The target is Enterocin A Immunity, from Streptococcus: MGKLVKEDLLNNVYDLVLSAETKEEERQVLLVFKNAVEAGKDFDKSVEKLASDLRKIGVKNISEKTKMSPNVNDFYKKISSYGLFEENLARGLAATGVIFH

The starting binder is a nanobody, numbered sequentially along its chain: EVQLVESGGGLVQPGGSLRLSCAASGFTFYPADIIGWVRRAPGKGEELVAYIVPYDGETDYADSVKGRFTISADISKNTAYLQMNSLRVEDTAVYYCAKLELDVPDDSDHWGQGTLVTVSS

Folding the sequences together gives this model.
């Protein structure tokens, strides 16, 4: 994953944290991510955790009949591709007959 | 045209098991896609019982089904599954498979027709 992609993701996080449209629960998980990266935590693992945290918010909203902020959802889709694309290439095993148990 | 088709519902006794299937057509699973099972029981609202992100294998469950239900996916078959064990009468519901859209929780979600699960003596 290129340096420009990492910088782009971080810039998106800064923009989302500052946006008035970002819901408070969404802002909190973005801040956890920002603080983790600033503390030197593994970037790829931090991105995976952020995607998971945002996903849990969005899923909870479904049962509450509310919605995730559109700009935060767009960002979620972007970061989901970041880690999953690389894992999917390494895990081409689904096409080779790996069976769920 | 995006379609989801549920199957595997039926009548079972308490303590029994069923496996639901959700076959997707008109799209392939993408990295951001979330496939969920939602149930609707008479007199109750909708409950999301489980979801999976097929690409990374992340799952989560409602507290009401944790330890009893297992969601899985097979990307090569474009299909998600819900294994339901230790079934209880309160699990009786129509179960829907859905491709979840997080920013628009209305008509833009793609839902199947539903499959009835009845848990009764």
């Amino acid at each position: 994953m290129g340096k420009l992609v990492k910088e782009d993701l971080l810039n998106n996080v800064y923009d989302l944290v500052l946006s008035a449209e970002t819901k408070e629960e969404e802002r909190q998980v973005l801040l956890v991510f920002k603080n983790a990266v600033e503390a030197g935590k593994d970037f790829d693992k931090s991105v995976e955790k952020l995607a998971s945290d945002l996903r849990k918010i969005g899923v909870k909203n479904i049962s509450e009949k509310t919605k995730m902020s559109p700009n935060v959802n767009d960002f979620y889709k972007k970061i989901s591709s970041y880690g999953l694309f690389e894992e999917n290439l390494a895990r081409g095993l689904a096409a080779t007959g790996v069976i769920f148990h | 045209e995006v379609q989801l088709v549920e199957s595997g519902g039926g009548l079972v006794q308490p303590g029994g098991s069923l496996r639901l299937s959700c076959a997707a057509s008109g799209f392939t699973f993408y990295p951001a896609d979330i496939i969920g099972w939602v149930r609707r029981a008479p007199g109750k609202g909708e409950e999301l019982v489980a979801y999976i992100v097929p690409y990374d294998g992340e799952t989560d469950y409602a507290d009401s089904v944790k330890g009893r239900f297992t969601i899985s996916a097979d990307i090569s078959k474009n299909t998600a599954y819900l294994q339901m064990n230790s079934l209880r009468v309160e699990d009786t519901a129509v179960y829907y498979c859905a491709k979840l859209e997080l920013d628009v929780p209305d008509d833009s979600d793609h839902w199947g027709q539903g499959t009835l699960v009845t848990v009764s003596s």

Every structure and outcome here is a computed prediction, not a measurement.

In the starting binder, Asp56 forms a salt bridge with target Arg55, Leu102 rests against target Gly58, Met68 and Tyr76, and Asp103 hydrogen-bonds to target Asn73. Is it predicted to be a worse binder after Asp56Gln/Leu102Gln/Asp103Gln?

Result: Yes, it is predicted to bind worse, so the start remains the working design. No reliable pose emerges. Polar glutamine may suit the leucine's nonpolar contacts poorly, but the three effects cannot be separated.

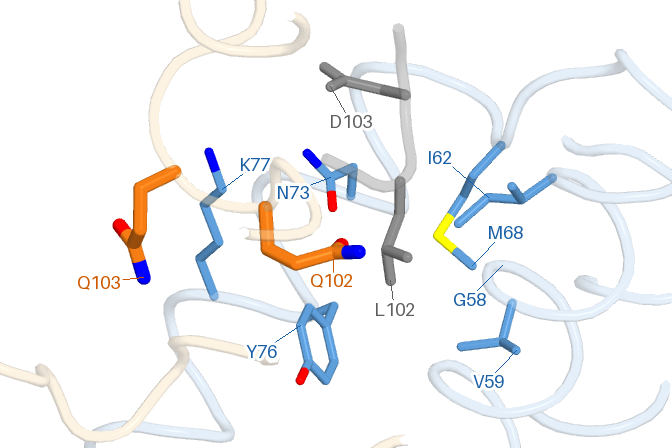
Leu102Gln/Asp103Gln is overlaid on the earlier pose, with old side chains gray, new ones orange, and target residues, including Met68, Asn73 and Tyr76, blue. Here and below, any dashes link polar atoms that lie close in one sampled model; a bond that most other predictions lack is treated as absent in the text.

Binder Ala32 touches target Lys77 and makes a backbone hydrogen bond to target Tyr76, while binder Tyr51 and Val53 both lean on target Arg55. What happens to predicted binding with Ala32Arg/Tyr51Thr/Val53Ala?

Result: Predicted binding gets much weaker. The pose is uncertain, but the smaller side chains may leave Arg55 less covered, and the new arginine may repel Lys77.

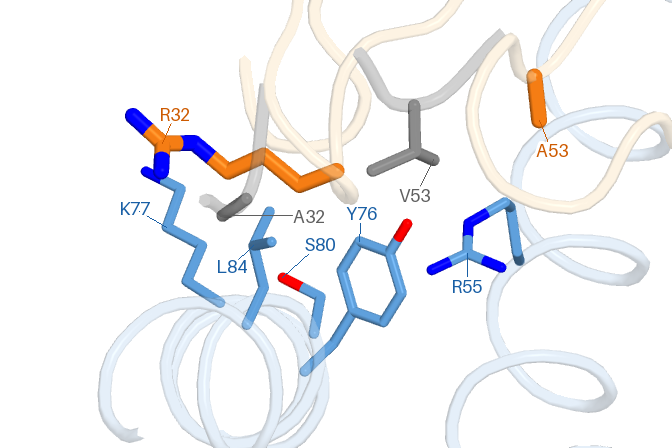
Ala32Arg/Val53Ala is shown with target Arg55, Tyr76 and Lys77.

Binder Leu102 shares a backbone hydrogen bond with target Met68, and binder Asp103 touches target Asn73, close to the like charge of target Asp74. Does Leu102Ile/Asp103Leu make a weaker predicted binder?

Result: Yes, it is predicted to be weaker. Removing a possible repulsion is apparently not enough, and without a dependable pose the cause remains open.

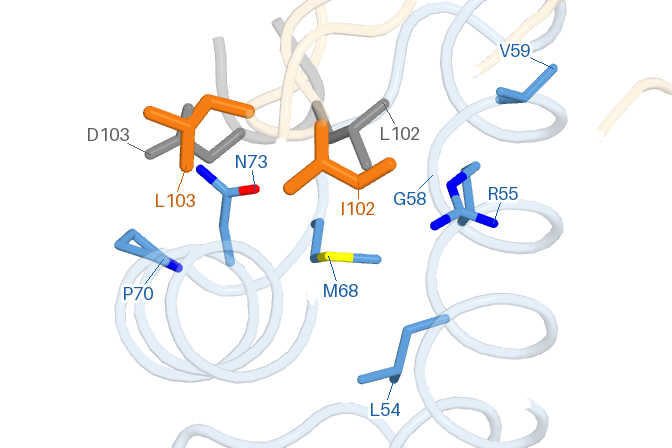
Leu102Ile/Asp103Leu is overlaid on the earlier pose beside target Val59, Met68 and Asn73.

Binder Asp56 still pairs with target Arg55, while binder Leu102 and Asp103 meet target Met68 and Asn73, respectively. Which tag fits the prediction for Asp56Asn/Leu102Ile/Asp103Leu: better, worse or tie?

Result: Better, and this variant becomes the working design. In a shifted pose, Asn56 trades the salt bridge for contact with target Leu84. Ile102 lies against target Arg55, Gly58, Val59, Ile62 and Tyr76, and Leu103 against target Asn73, Tyr76 and Lys77. Only Asp56Asn separates this variant from the previous one, so it makes the difference in this background, perhaps by freeing the hydrophobic pair to settle onto the target's helices.

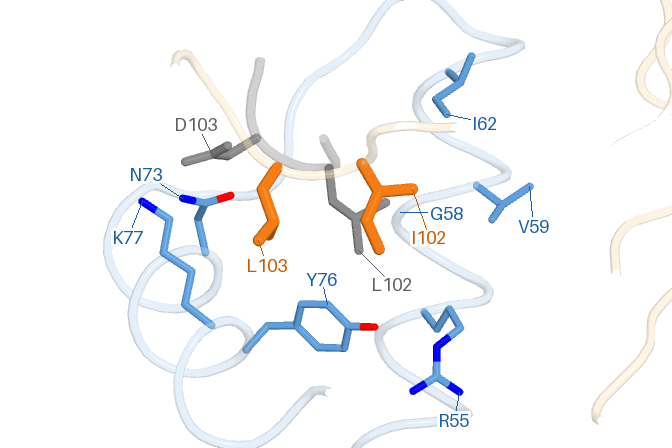
Leu102Ile/Asp103Leu appears among target Val59, Ile62, Tyr76 and Lys77.

Binder Tyr51, Val53 and Asn56 now touch target Val59, Arg55 and Leu84, respectively. Is binding expected to be tighter or looser after Tyr51Phe/Val53Thr/Asn56His?

Result: Much looser, in the prediction. The substitutions look modest, including a hydroxyl removed and another added, but no trustworthy pose is available to explain the loss.

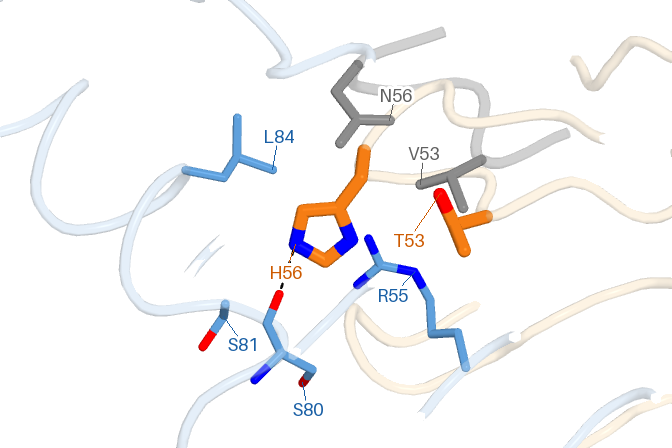
Val53Thr/Asn56His is drawn with target Arg55, Ser80 and Leu84.

Binder Val104 touches target Lys67 and makes a backbone hydrogen bond to target Asn73, while binder Ser108 has no lasting contact. Would Val104Glu/Ser108Arg be worth keeping for predicted binding?

Result: Yes, predicted binding improves greatly, and both substitutions enter the working design. The new side chains do not explain it: Glu104 has no steady partner, and Arg108 sits near the like charge of target Lys65. The benefit may come from the shifted pose, in which binder Tyr51 reaches target Arg55, binder Pro105 meets target Ile62, and the backbone of binder Leu103 bonds to Asn73, although binder Ile102 leaves Ile62.

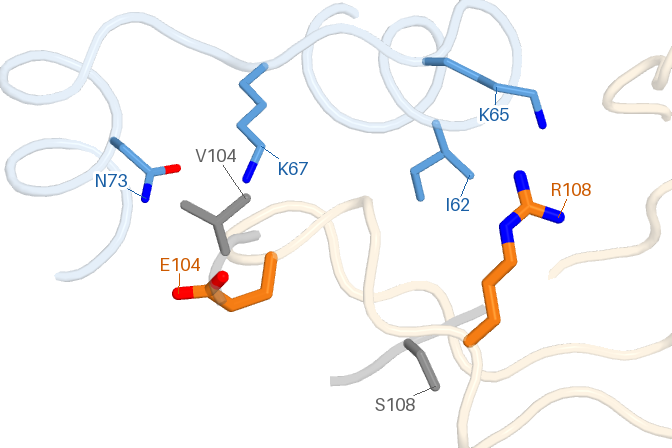
Val104Glu/Ser108Arg is shown with target Ile62, Lys65, Lys67 and Asn73.

Binder Pro31 and Tyr55 only graze the surface around target Leu84, and binder Arg108 lies near target Lys65. Is Pro31Ile/Tyr55Asp/Arg108Ile predicted to bind worse than the working design?

Result: Yes, far worse in the prediction, despite removing a like-charge pairing. No pose is credible. Losing proline's rigidity or placing a charge near a leucine could contribute.

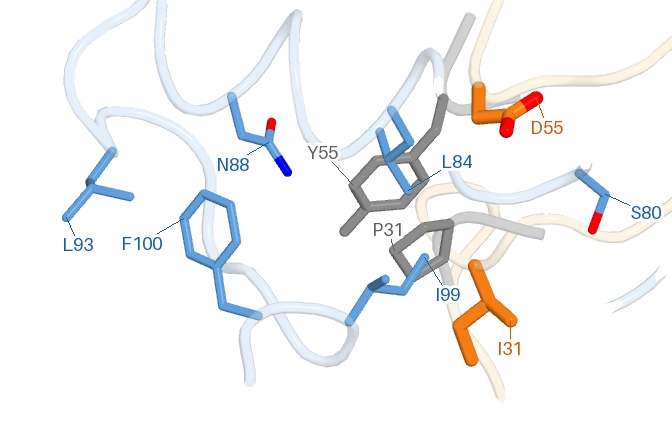
Pro31Ile/Tyr55Asp appears with target Ser80, Leu84, Asn88 and Phe100.

Binder Ile34 rests on target Arg55 and Val59, and binder Leu103 on target Asn73, Tyr76 and Lys77. What happens to computed binding with Ile34Glu/Leu103Thr?

Result: Computed binding gets weaker. Glu34 gains a salt bridge to Arg55 and a hydrogen bond to Tyr76 but loses Val59, while Thr103 keeps the leucine's partners. The new polar bonds may not repay the cost of taking a charge out of water and giving up hydrophobic surface.

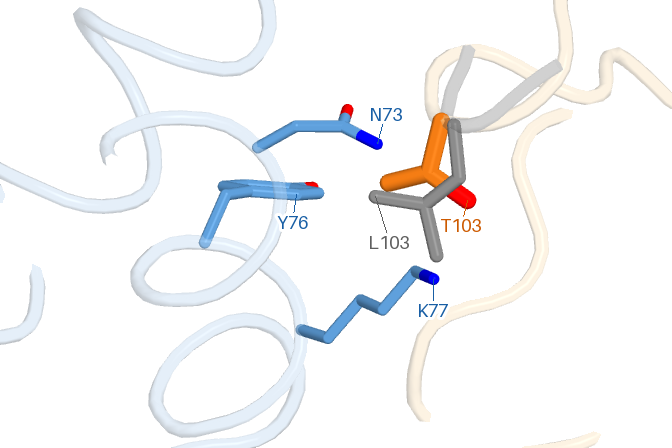
Leu103Thr is drawn beside target Asn73, Tyr76 and Lys77.

Binder Asn56 touches target Leu84, and binder Ile102 sits among target Arg55, Gly58, Val59 and Tyr76. Does Asn56Arg/Ile102Met make the modelled binding weaker?

Result: Yes, modelled binding is much weaker. Arg56 adds a salt bridge to target Glu48 and hydrogen bonds to the backbone of target Ser80 and Tyr82, while Met102 exchanges Val59 for target Met68. The pose moves, and binder Tyr51 and Glu58 stop packing against Arg55. Those losses may outweigh the added bonds.

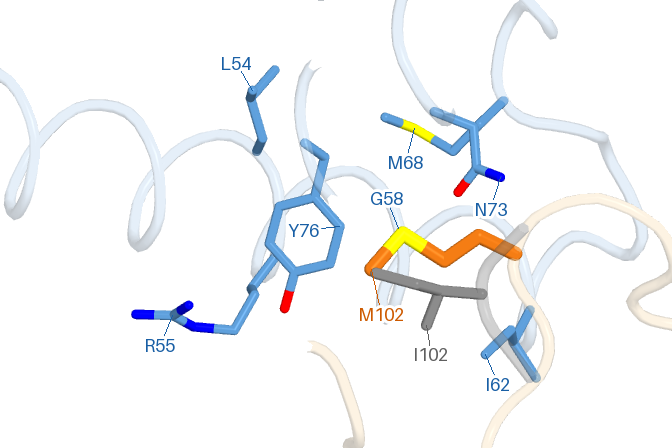
Ile102Met is shown among target Arg55, Gly58, Met68 and Tyr76.

Binder Tyr51 covers target Arg55 and Val59, binder Pro54 has no regular partner, and binder Asn56 meets target Leu84. Tighter or looser predicted binding after Tyr51Ser/Pro54Leu/Asn56Tyr?

Result: Predicted binding is far looser. Ser51 only brushes Val59, Leu54 finds no steady contact, and Tyr56 stays on Leu84. Binder Glu58 also loses its packing against target Ser52 and Arg55. Removing the ring at 51 is a plausible cause, though losing the proline may also unsettle the loop.

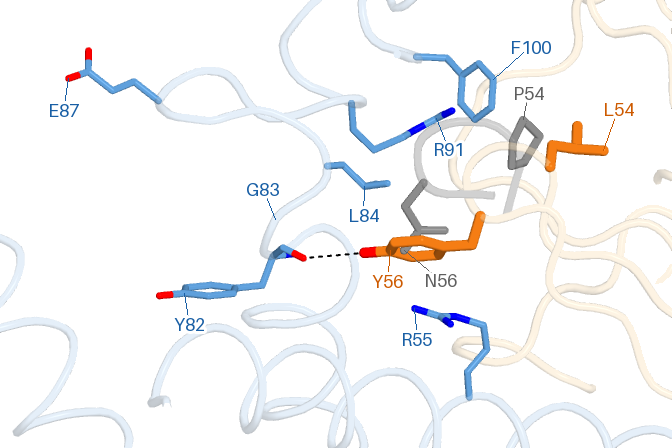
Pro54Leu/Asn56Tyr appears with target Arg55, Leu84 and Glu87.

Binder Pro31 lightly touches target Leu84, and the partners of binder Ile102 include target Arg55 and Val59. Would Pro31Leu/Ile102Leu be worth adopting for predicted binding?

Result: No, predicted binding declines sharply. Leu31 merely skims target Arg55 and Ser80, and Leu102 leaves Arg55 and Val59 for target Met68. As the pose shifts, binder Ile34 also loses Val59. Isoleucine's branch near the backbone may fit here better, although position 31 could share the blame.

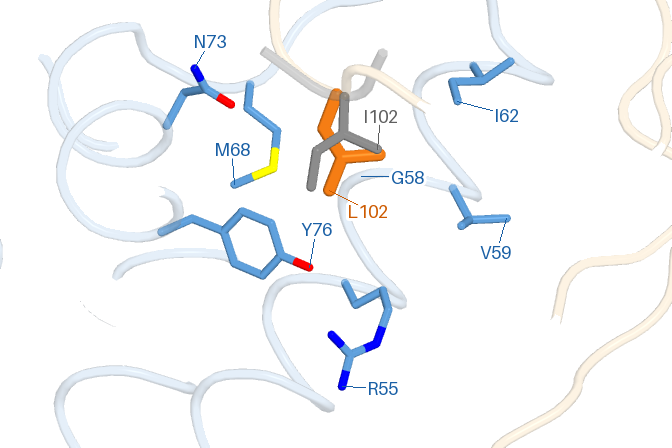
Ile102Leu is drawn with target Arg55, Val59, Met68 and Tyr76.

Binder Tyr55 makes glancing contact with target Leu84, Asn88, Arg91 and Phe100, while binder Gly57 has no consistent partner. What is the expected tag for Tyr55Phe/Gly57Phe: better, worse or tie?

Result: Tie, and the working design stays unchanged. Phe55 rests on Leu84 and Asn88, and Phe57 makes no lasting contact. This suggests that neither the tyrosine hydroxyl nor the added ring matters much.

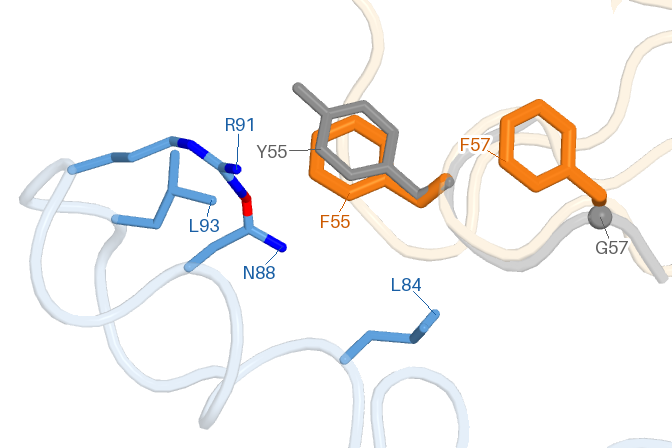
Tyr55Phe/Gly57Phe is shown near target Leu84, Asn88 and Arg91, with the earlier binder overlaid on the new pose.

Binder Val53 touches target Arg55, and binder Asn56 touches target Leu84. Binder Glu58 hydrogen-bonds to target Ser52 and forms a salt bridge with Arg55. Is the predicted binding worse after Val53Glu/Asn56Gln/Glu58Asn?

Result: Yes, it is predicted to be much worse. Glu53 takes over the salt bridge, Asn58 keeps only the Ser52 bond, and Gln56 scarcely reaches Arg55, which binder Tyr51 no longer covers. A relocated charge seems a poor replacement for the packing around this arginine.

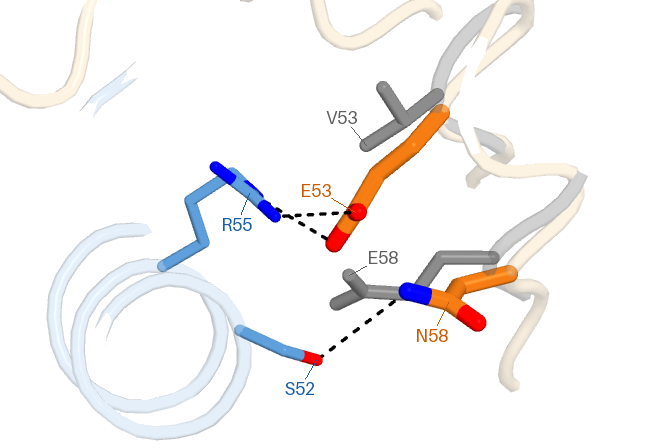
Val53Glu/Glu58Asn appears beside target Ser52 and Arg55.

Binder Tyr51 and Ile102 both contact target Arg55 and Val59, while binder Tyr55 grazes target Leu84. What happens to expected binding with Tyr51Arg/Tyr55Phe/Ile102Leu?

Result: Expected binding weakens. Arg51 keeps Val59 but brings positive charge close to Arg55, Phe55 rests on Leu84, and Leu102 turns to target Met68. In the altered pose, binder Ile34 and Leu100 lose Val59. Repulsion and reduced packing may both contribute.

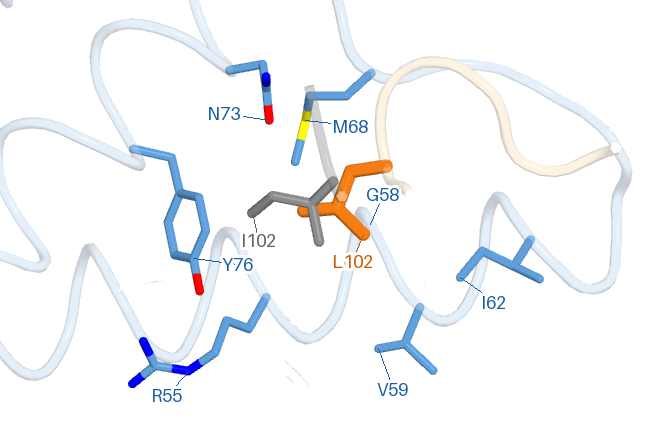
Ile102Leu is shown among target Gly58, Val59, Met68 and Tyr76.

Binder Tyr51 lies on target Arg55 and Val59, binder Glu101 just reaches target Ile62, and binder Leu103 meets target Asn73, Tyr76 and Lys77. Does Tyr51Lys/Glu101Ser/Leu103Lys give a weaker predicted binder?

Result: Yes, it is predicted to be far weaker. The binder cannot be placed with confidence, but adding two lysines and removing an acid probably suits this positively charged surface poorly.

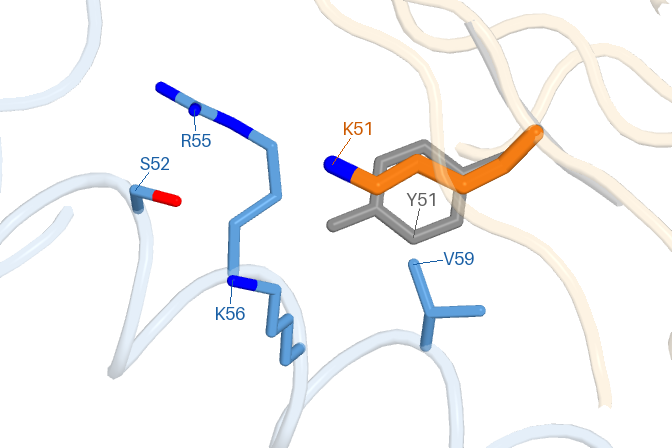
Tyr51Lys is overlaid on the earlier pose near target Arg55, Lys56 and Val59.

Binder Glu101 skims target Ile62, and binder Ile102 fits against target Arg55, Gly58, Val59 and Tyr76. Should the prediction for Glu101Asp/Ile102Phe be tagged better, worse or tie?

Result: Worse. Asp101 remains marginal, while Phe102 keeps the isoleucine's partners and adds target Ile62 and Met68. However, the pose shifts: binder Ile34 and Leu100 lose Val59, and binder Tyr51 loses Arg55. The larger ring may gain its contacts at its neighbours' expense.

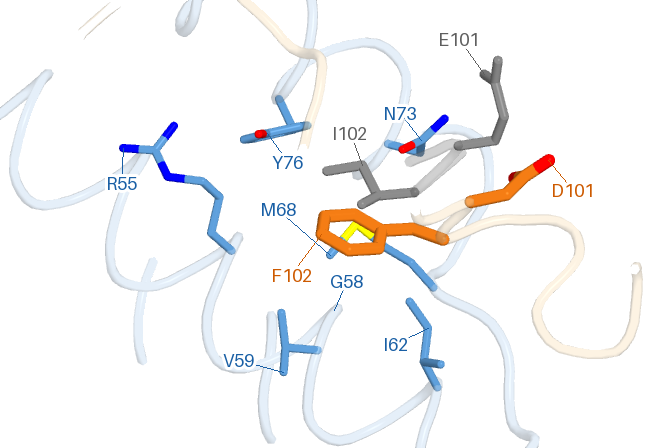
Glu101Asp/Ile102Phe is drawn with target Val59, Ile62, Met68 and Tyr76.

The best design overall carries Asp56Asn/Leu102Ile/Asp103Leu/Val104Glu/Ser108Arg. It is predicted to bind far better than the start, with moderate confidence in its modelled interface.

Its sequence is: EVQLVESGGGLVQPGGSLRLSCAASGFTFYPADIIGWVRRAPGKGEELVAYIVPYNGETDYADSVKGRFTISADISKNTAYLQMNSLRVEDTAVYYCAKLEILEPDDRDHWGQGTLVTVSS

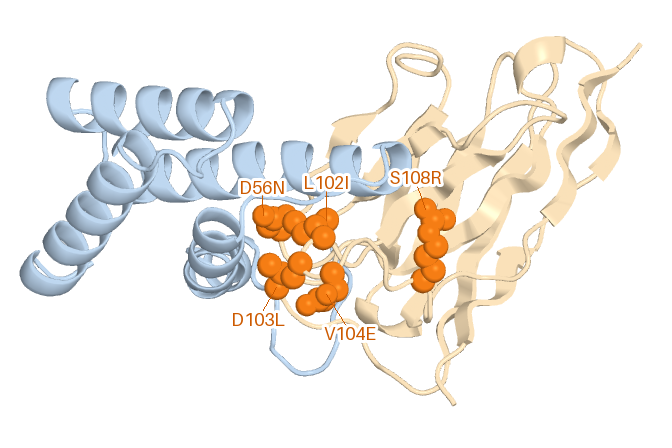
The final complex shows the target in pale blue, the binder in pale orange, and side chains that differ from the start as orange spheres.

The predictions favor a binder that packs around target Arg55 and Val59. On the binder, that means aliphatic Ile34, Leu48, Val53, Leu100 and Ile102 together with aromatic Tyr51, while hydrophobic Leu103 covers target Asn73, Tyr76 and Lys77. Binder acids Glu58, Glu46 and Asp106 pair with target Arg55, Lys65 and Lys67, respectively. Alongside binder Ile102 and Leu103, neutral Asn56 is favored over aspartate, and Glu104 and Arg108 are favored as a pair, for unclear reasons.

The predictions disfavor small or positive side chains at binder position 51, acids in place of packing at 34 or 53, and replacements for Ile102 that reach target Met68 while neighbouring residues lose Val59. These lessons are inferred from combined substitutions, but they agree that extra local bonds are a poor trade for the shared packing around target Arg55 and Val59.